# Designing a Binder for the Ribonuclease P Protein Component

The target is the ribonuclease P protein component from Bacillota, possibly a single domain of it.

Target sequence: MERMRRRADFRRCYRNGQKLGGRWMVLHLLARHAEGPGVLRVGFTVSRRVGKAVVRNRVKRRLRESLRRWVMGLSLAGDLVVAARPPAAGASYGDLDEEMGRLLRKAVRLGGAQRGGEGEGPV

Starting design, a 64-residue minibinder: QKRKYNNVLSGKNKKGETIVFYIYLEDGKIIIEFKHDGKKYEFIIPEKDADNLFDITLALLKQL

Predicted structure:
């Protein structure tokens, strides 16, 4: 799991990625179709609507910790942006972690279906 | 030449070996393709079982 650093990469995920929304977060996944063990590049977005800097840093840290735990066993390949929604400020870690797992399972189920099959048929 | 993969998953088995799983949808089936010990394997599930894909793939990894 590597850190996503460039704004262009975040923007690409927002534009072209599969969007998976929950109560406390939204995942934007841009799946990679290259052969071999892929790297998951990860970015976190916590808007100022979530709270003050201390609150935003806590939410970001919790989301990063939860994602790391879920992808330790079995990792996706591609670019992933995790965007906190404002209610995340009041959520427990357990609630954030449960939703992270639910959205990741959905991401794996759906894959890059829209991207991979757009020109060649349904996925 | 193969079609594009819909998803690529990877993880380490109990021996610390990296296993790469190539996932694609073909003819109403989900194909989980991987190599282990120089052999190529395919594990096939019906598309209706897609909700379990992560858990199935993780179970395969634990057996390798």
């Amino acid at each position: 799991m590597e850190r996503m650093r460039r704004r262009a990469d975040f923007r690409r995920c927002y534009r072209n990625g599969q969007k998976l929304g929950g109560r406390w977060m939204v995942l934007h996944l841009l799946a990679r179709h290259a052969e071999g063990p892929g790297v998951l590049r990860v970015g976190f977005t916590v808007s100022r609507r979530v709270g003050k800097a201390v609150v935003r840093n806590r939410v970001k840290r919790r989301l990063r910790e939860s994602l790391r735990r879920w992808v330790m066993g079995l990792s996706l390949a591609g670019d992933l942006v995790v965007a906190a929604r404002p209610p995340a400020a009041g959520a427990s870690y357990g609630d954030l972690d449960e939703e992270m797992g639910r959205l990741l399972r959905k991401a794996v189920r759906l894959g890059g279906a829209q991207r991979g099959g757009e020109g060649e048929g349904p996925v | 030449q193969k079609r594009k993969y819909n998803n690529v998953l990877s993880g380490k088995n109990k021996k610390g070996e990296t296993i790469v799983f190539y996932i694609y949808l073909e003819d109403g089936k989900i194909i989980i393709e991987f190599k282990h010990d120089g052999k190529k394997y395919e594990f096939i599930i019906p598309e209706k079982d897609a909700d379990n894909l992560f858990d199935i793939t993780l179970a395969l990894l634990k057996q390798l």

Every structure and every binding outcome described here is computed, and none has been measured.

## Strand 1 and the end of the helix

Problem: The starting design serves as the first running best. Round 1 puts asparagine in place of Gly11, on the binder's strand 1, where the glycine makes only slight contact with the target's Gly73 and Leu74. Estimate whether this substitution improves, impairs or maintains binding.

Solution: It likely impairs binding, and the predicted loss is large. The model no longer settles on a reliable placement for the residue. One plausible reason is size: glycine has no side chain, and asparagine has to fit one in. The running best keeps Gly11.

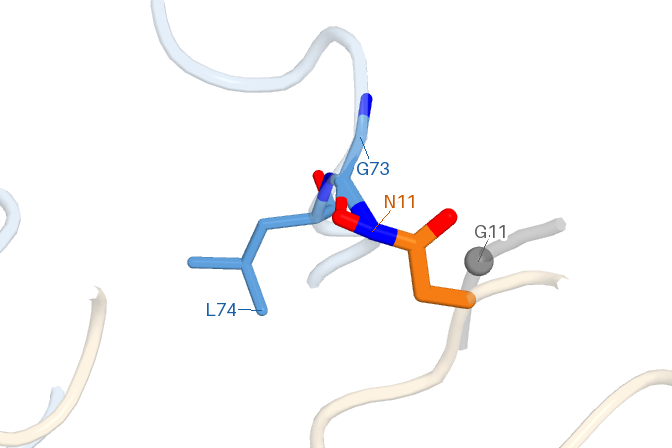
Asparagine (orange) in place of the binder's Gly11 (gray), with the target's Gly73 and Leu74 in blue. Throughout, dashed lines are the polar contacts of just the one model drawn; the description keeps to bonds found in a majority of the models.

Problem: Round 2 makes two substitutions: isoleucine in place of Leu25, on strand 2, and arginine in place of Leu61, on the helix. Leu25 has no lasting contact with the target, while Leu61 lightly touches Gly73 and Leu74. What does the pair do to the interaction with the target?

Solution: It is predicted to loosen the interaction severely, and neither new residue gets a dependable position. A charged arginine probably suits the neighborhood of Leu74 less well than a greasy leucine, but the two changes came together and can't be separated. Both leucines stay.

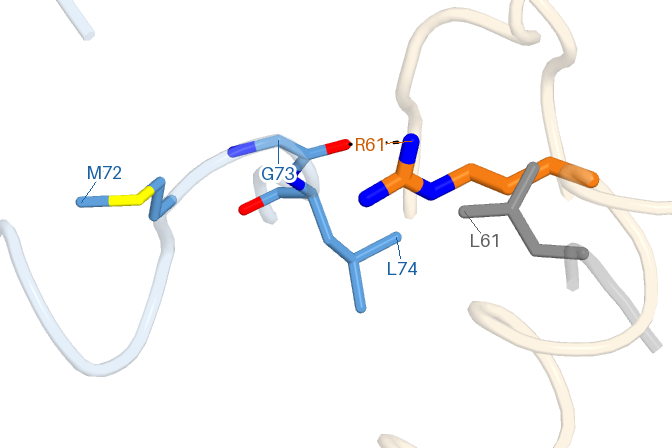
Arginine in place of the binder's Leu61, with the target's Met72, Gly73 and Leu74.

Problem: Round 3 returns to Gly11, which sits lightly against Gly73 and Leu74, and tries tyrosine in its place. A colleague thinks this variant binds the target more poorly than the running best. Is that true?

Solution: Yes, the prediction sides with the colleague, by a wide margin. Tyrosine's contacts can't be read with any confidence. Its bulk is the likely difficulty, which fits the asparagine result too. Gly11 remains.

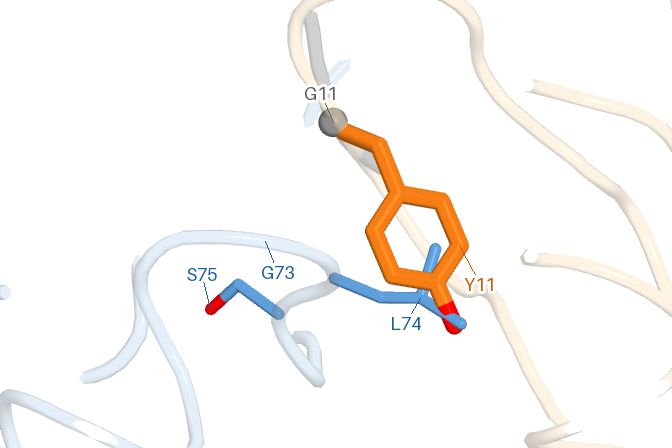
Tyrosine in place of the binder's Gly11, laid onto the earlier design's pose, with the target's Gly73, Leu74 and Ser75.

Problem: Round 4 puts arginine in place of Tyr5, in a loop, and glutamate in place of Leu61, on the helix. Tyr5 uses its backbone to hydrogen-bond to the target's His33, and Leu61 lightly touches Gly73 and Leu74. If you tried this pair, what outcome for binding would you anticipate?

Solution: A steep decline is the computed answer, with no trustworthy placement for either residue. Glutamate, like the arginine tried earlier at position 61, swaps a greasy side chain for a charged one, which may be part of the trouble. The share owed to Tyr5 is unknown. The running best is unchanged.

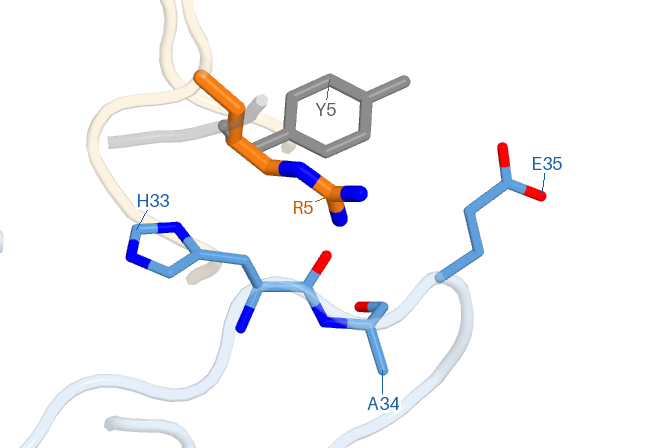
Arginine in place of the binder's Tyr5, laid onto the earlier design's pose, with the target's His33, Ala34 and Glu35.

## The helix and the loop that leads into it

Problem: Round 5 combines glutamate in place of Asp51, in the loop before the helix, with alanine in place of Leu58, on the helix. Asp51 forms a salt bridge with the target's Arg109, and Leu58 rests against Gly73 and Leu74. Does the double variant have better affinity for the target than the running best?

Solution: No, its predicted affinity is far poorer, and the modelled contacts of both residues become uncertain. Glutamate keeps the negative charge, whereas alanine gives up much of leucine's greasy surface, so the smaller side chain at 58 is a reasonable suspect. Nothing here isolates it, and both original residues stay.

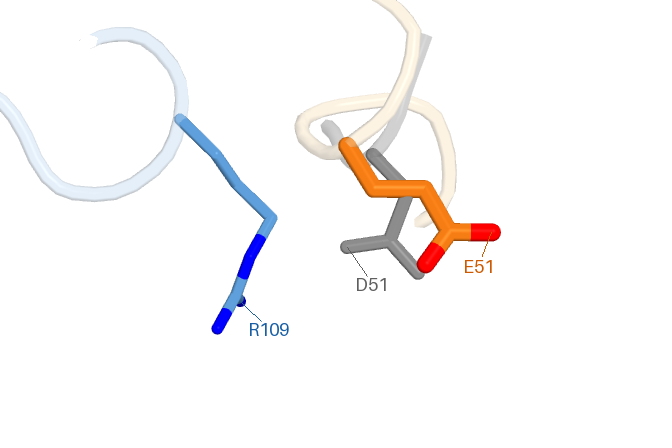
Glutamate in place of the binder's Asp51, laid onto the earlier design's pose, with the target's Arg109.

Problem: Round 6 puts asparagine in place of Lys4, in a loop, and histidine in place of Leu58. Lys4 has no settled contact with the target; Leu58 lies against Gly73 and Leu74. Estimate the effect of the pair on binding: better, worse or the same?

Solution: Much worse, according to the prediction, and the model can't place either new side chain convincingly. Histidine is more polar than leucine, so it is probably a poorer partner for Leu74. That is an inference, since Lys4 changed as well. The running best keeps Lys4 and Leu58.

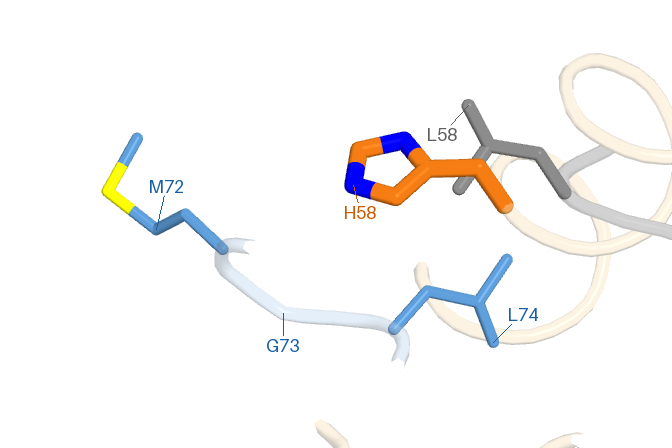
Histidine in place of the binder's Leu58, with the target's Met72, Gly73 and Leu74.

## From strand 2 back to the helix

Problem: Round 7 makes a single substitution, alanine in place of Val20. This strand 2 residue lies against the target's Gly36 and Pro37. What does the change do to the interaction?

Solution: It is predicted to loosen it, plainly though not drastically. Alanine still meets Pro37 but loses Gly36, and the neighboring Tyr22 gives up its packing against the target's Glu35. The smaller side chain probably leaves this patch less well covered. Val20 stays.

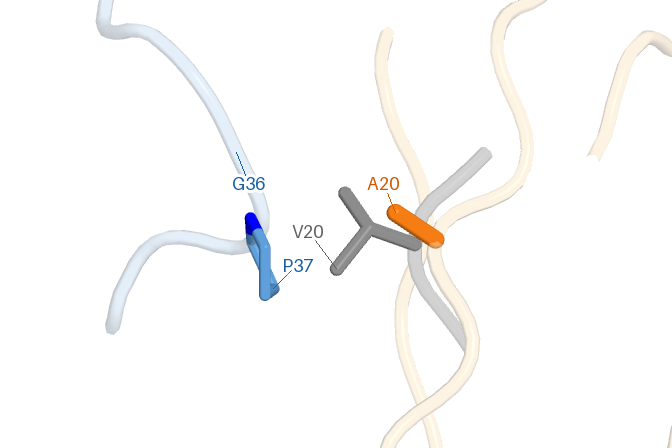
Alanine in place of the binder's Val20, with the target's Gly36 and Pro37.

Problem: Round 8 puts alanine in place of Lys4 and lysine in place of Leu53. Lys4 has no steady partner on the target, while Leu53, on the helix, packs against Val108. Is a colleague right to expect poorer binding than the running best shows?

Solution: Yes, the computed binding is much poorer, and the modelled interface can't be relied on at either position. Lysine brings a positive charge to a spot where leucine met a greasy valine, a likely mismatch. The alanine's contribution can't be ruled out. Neither change is carried forward.

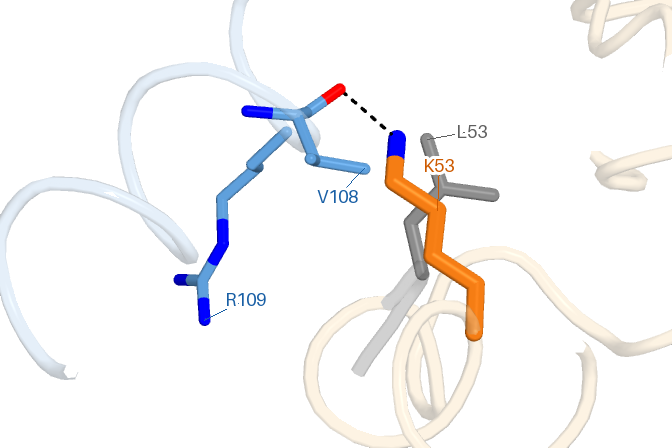
Lysine in place of the binder's Leu53, with the target's Val108 and Arg109.

Problem: Round 9 puts aspartate in place of Asn6, on strand 1, and leucine in place of Asp55, on the helix. Asn6 lightly touches the target's His33, Gly111, Gly112 and Ala113. Asp55 forms a salt bridge with Arg105. What outcome would you anticipate for binding?

Solution: A clear decline is predicted, and the positions of both new residues are in doubt. Leucine has no charge with which to answer Arg105, so losing that salt bridge may explain part of the result. The aspartate at position 6 was not tested separately. The running best stands.

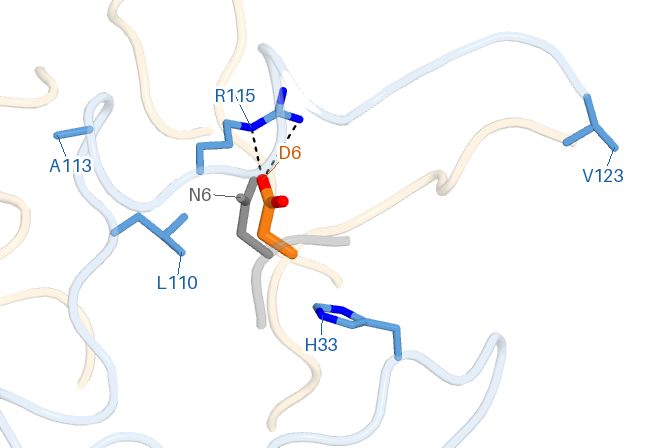
Aspartate in place of the binder's Asn6, with the target's His33, Leu110, Ala113, Arg115 and Val123.

## Strand 1, strand 2 and their partners

Problem: Round 10 puts isoleucine in place of Gly11, the strand 1 glycine beside Gly73 and Leu74. Does this greasy side chain give the binder better affinity than the running best has?

Solution: No, the predicted affinity is far poorer, again without a believable placement for the new residue. Polar, aromatic and aliphatic side chains have now all fared badly here, which suggests that having a side chain at all is the problem. Gly11 is retained.

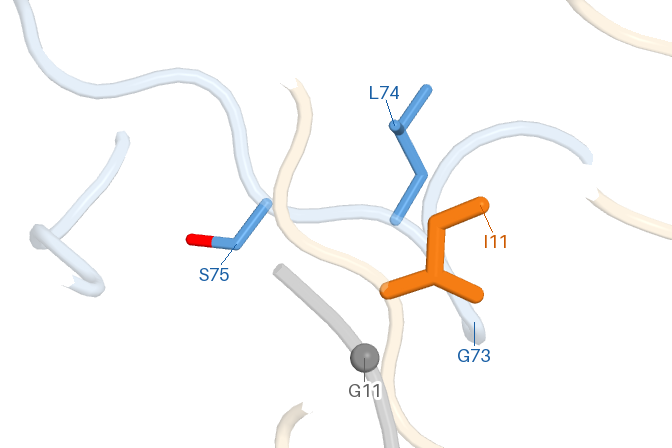
Isoleucine in place of the binder's Gly11, with the target's Gly73, Leu74 and Ser75.

Problem: Round 11 puts glutamate in place of Ser10, on strand 1, and tyrosine in place of Ala50, in the loop before the helix. Ser10 pairs with the target's Ser75, backbone to backbone, and Ala50 packs against Arg109. Does the pair improve, impair or maintain binding?

Solution: It likely impairs binding badly, and the model offers no firm contacts for either residue. Both side chains are much larger than those they replace, so crowding is possible, but the contacts don't show which one matters more. Ser10 and Ala50 both stay.

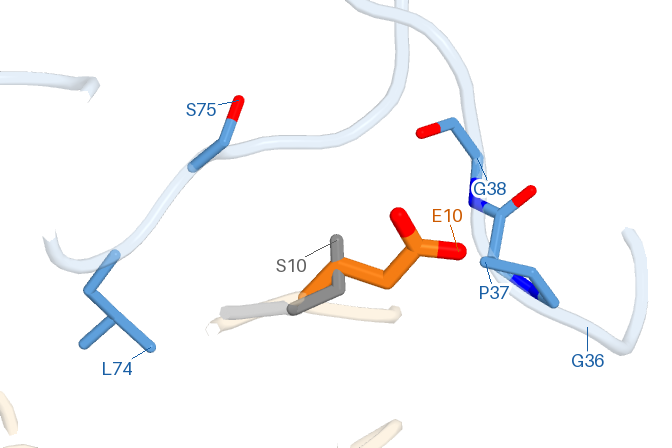
Glutamate in place of the binder's Ser10, laid onto the earlier design's pose, with the target's Gly36, Pro37, Gly38, Leu74 and Ser75.

Problem: Round 12 puts valine in place of Leu25, on strand 2, and isoleucine in place of Leu58, on the helix. Leu25 has no lasting target contact, and Leu58 packs against Gly73 and Leu74. What do these two conservative changes do to the interaction?

Solution: They are predicted to loosen it, by a plain margin. Valine still finds no steady partner, while isoleucine keeps Leu74 but loses Gly73. Isoleucine is as greasy as leucine, so side-chain shape may matter at position 58. The pairing with valine leaves that open, and the running best is unchanged.

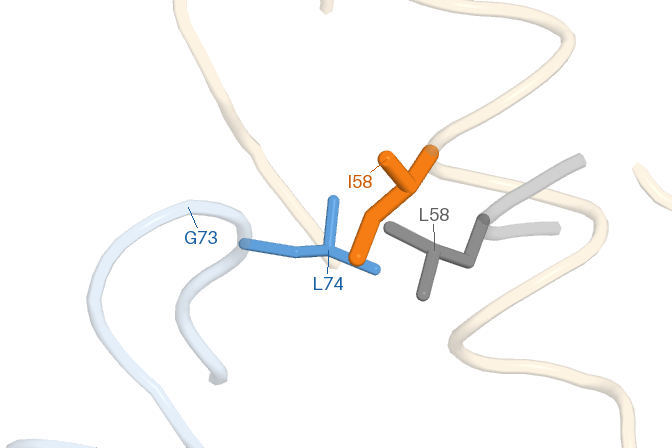
Isoleucine in place of the binder's Leu58, with the target's Gly73 and Leu74.

## The loops and the center of the interface

Problem: Round 13 makes one substitution, serine in place of Ala50, the loop residue packed against Arg109. Is it true, as a colleague believes, that this variant binds more poorly than the running best?

Solution: No, it is predicted to bind more strongly. Serine's side chain hydrogen-bonds to the backbone of the target's Leu110, something alanine can't do. The modelled pose also shifts, and the binder's Asn6, Ile30 and Leu53 now pack against Leu110. The new polar contact probably helps. Ser50 is carried forward in the new running best.

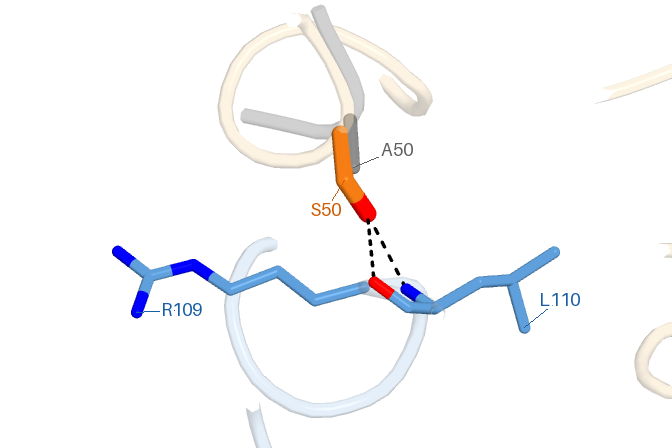
Serine in place of the binder's Ala50, with the target's Arg109 and Leu110.

Problem: Round 14 puts phenylalanine in place of Asn7, on strand 1, and tryptophan in place of Phe54, on the helix. The side chain of Asn7 hydrogen-bonds to the backbone of Val108. Phe54 packs against Trp70, Leu74, Arg105 and Val108. If you tried both, what would you expect?

Solution: An improvement is predicted. Phe7 packs against Ala31, Ala107, Val108 and Leu110, while Trp54 keeps Leu74, Arg105 and Val108 but not Trp70. Asp55 also gains packing against Arg105, and Leu9 loses Val108. The larger greasy surface at position 7 may outweigh the lost hydrogen bond, though the two changes can't be credited separately. Both join Ser50 in the running best.

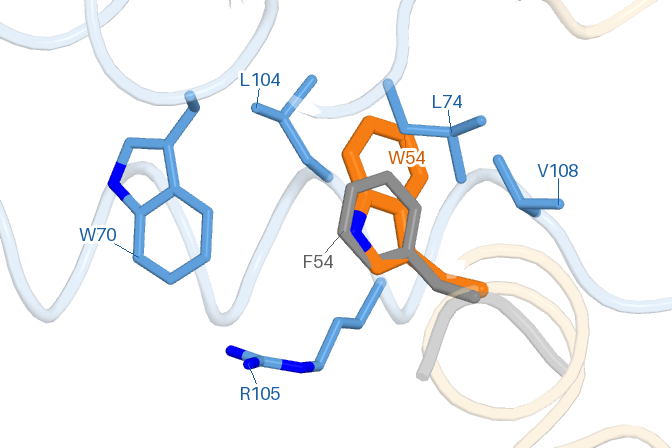
Tryptophan in place of the binder's Phe54, with the target's Trp70, Leu74, Leu104, Arg105 and Val108.

Problem: Round 15 puts histidine in place of Ser10, on strand 1, and tryptophan in place of Thr57, on the helix. Ser10 now packs against Pro37 as well as pairing with the backbone of Ser75, and Thr57 packs against Leu74. Does the pair give better affinity than the running best?

Solution: No, the computed affinity is far poorer, with no secure position for either residue. Both newcomers are bulkier than what they replace, and that may be more than these sites can take. Which one does the harm isn't shown. Ser10 and Thr57 stay.

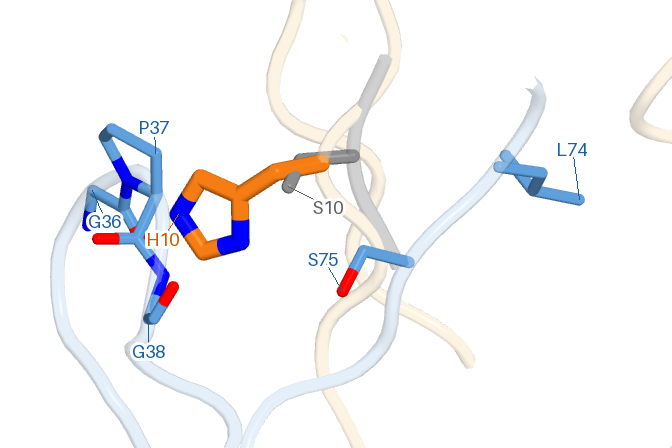
Histidine in place of the binder's Ser10, laid onto the earlier design's pose, with the target's Gly36, Pro37, Gly38, Leu74 and Ser75.

Problem: Round 16 puts arginine in place of Glu47, a loop residue that packs against the target's Gly111 and hydrogen-bonds through its side chain to the backbone of Gly112. Estimate the effect of this single change on binding.

Solution: It likely impairs binding, and heavily. Arginine ends up near the target's Arg115, and repulsion between the two positive charges is the probable cause. Tyr5, Phe7 and Leu9 each pick up a contact, with Ala34, Gly111 and Val108 respectively, but Asn6, Phe7 and Ile30 all lose their packing against Leu110. Glu47 stays.

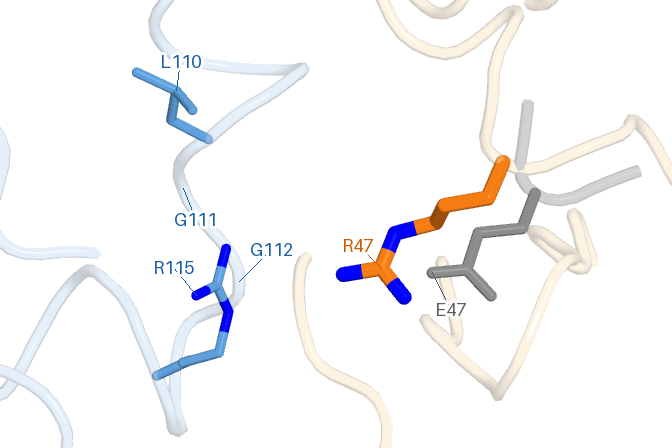
Arginine in place of the binder's Glu47, with the target's Leu110, Gly111, Gly112 and Arg115.

## The final design

The best design overall is the one from round 14, carrying Phe7, Ser50 and Trp54. Its predicted binding is far better than that of the starting design, and its modelled interface is confident.

Final design: QKRKYNFVLSGKNKKGETIVFYIYLEDGKIIIEFKHDGKKYEFIIPEKDSDNLWDITLALLKQL

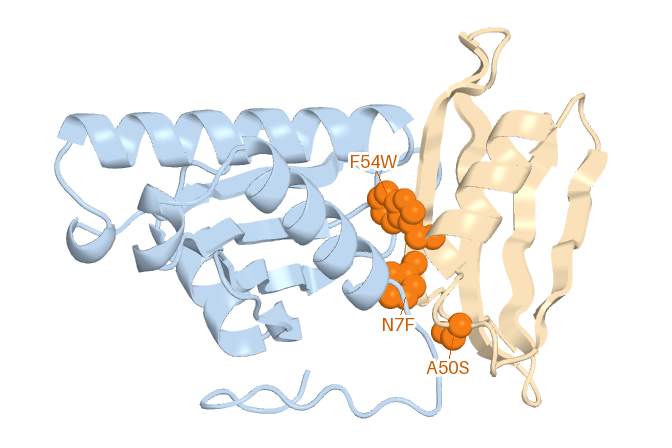
The whole final complex, with the target in pale blue, the binder in pale orange and the side chains that differ from the start as orange spheres.

## What this target wants from a binder

The predictions favor a greasy center. Phe7, Leu9, Leu53, Trp54 and Leu58 of the binder cover a patch of the target that includes Leu74, Val108 and Leu110. Leucine looks like the best choice at position 58, since alanine, histidine and isoleucine all did worse, though always alongside another change. A charge at position 53 or 61 is best avoided, with the same caution.

Around that center, the predictions favor acidic side chains facing the target's arginines: Asp51 toward Arg109 and Asp55 toward Arg105. Glu47 belongs with them, because arginine there, tested alone, sits close to Arg115 and costs a great deal.

Small residues matter too. Gly11 should stay glycine, as three different side chains each failed there on their own in the predictions. Serine at position 50 gains a hydrogen bond to the backbone of Leu110, whereas tyrosine there appeared only in a poor pair. Ser10 pairs with Ser75 through its backbone, and both larger replacements came in losing pairs, so a small residue is the safer choice. On strand 2, Val20 covers Gly36 and Pro37 better than alanine does.

Lys4 and Leu25 have no steady contact with the target, and their substitutions were never tested alone, so the predictions say little about what those positions need.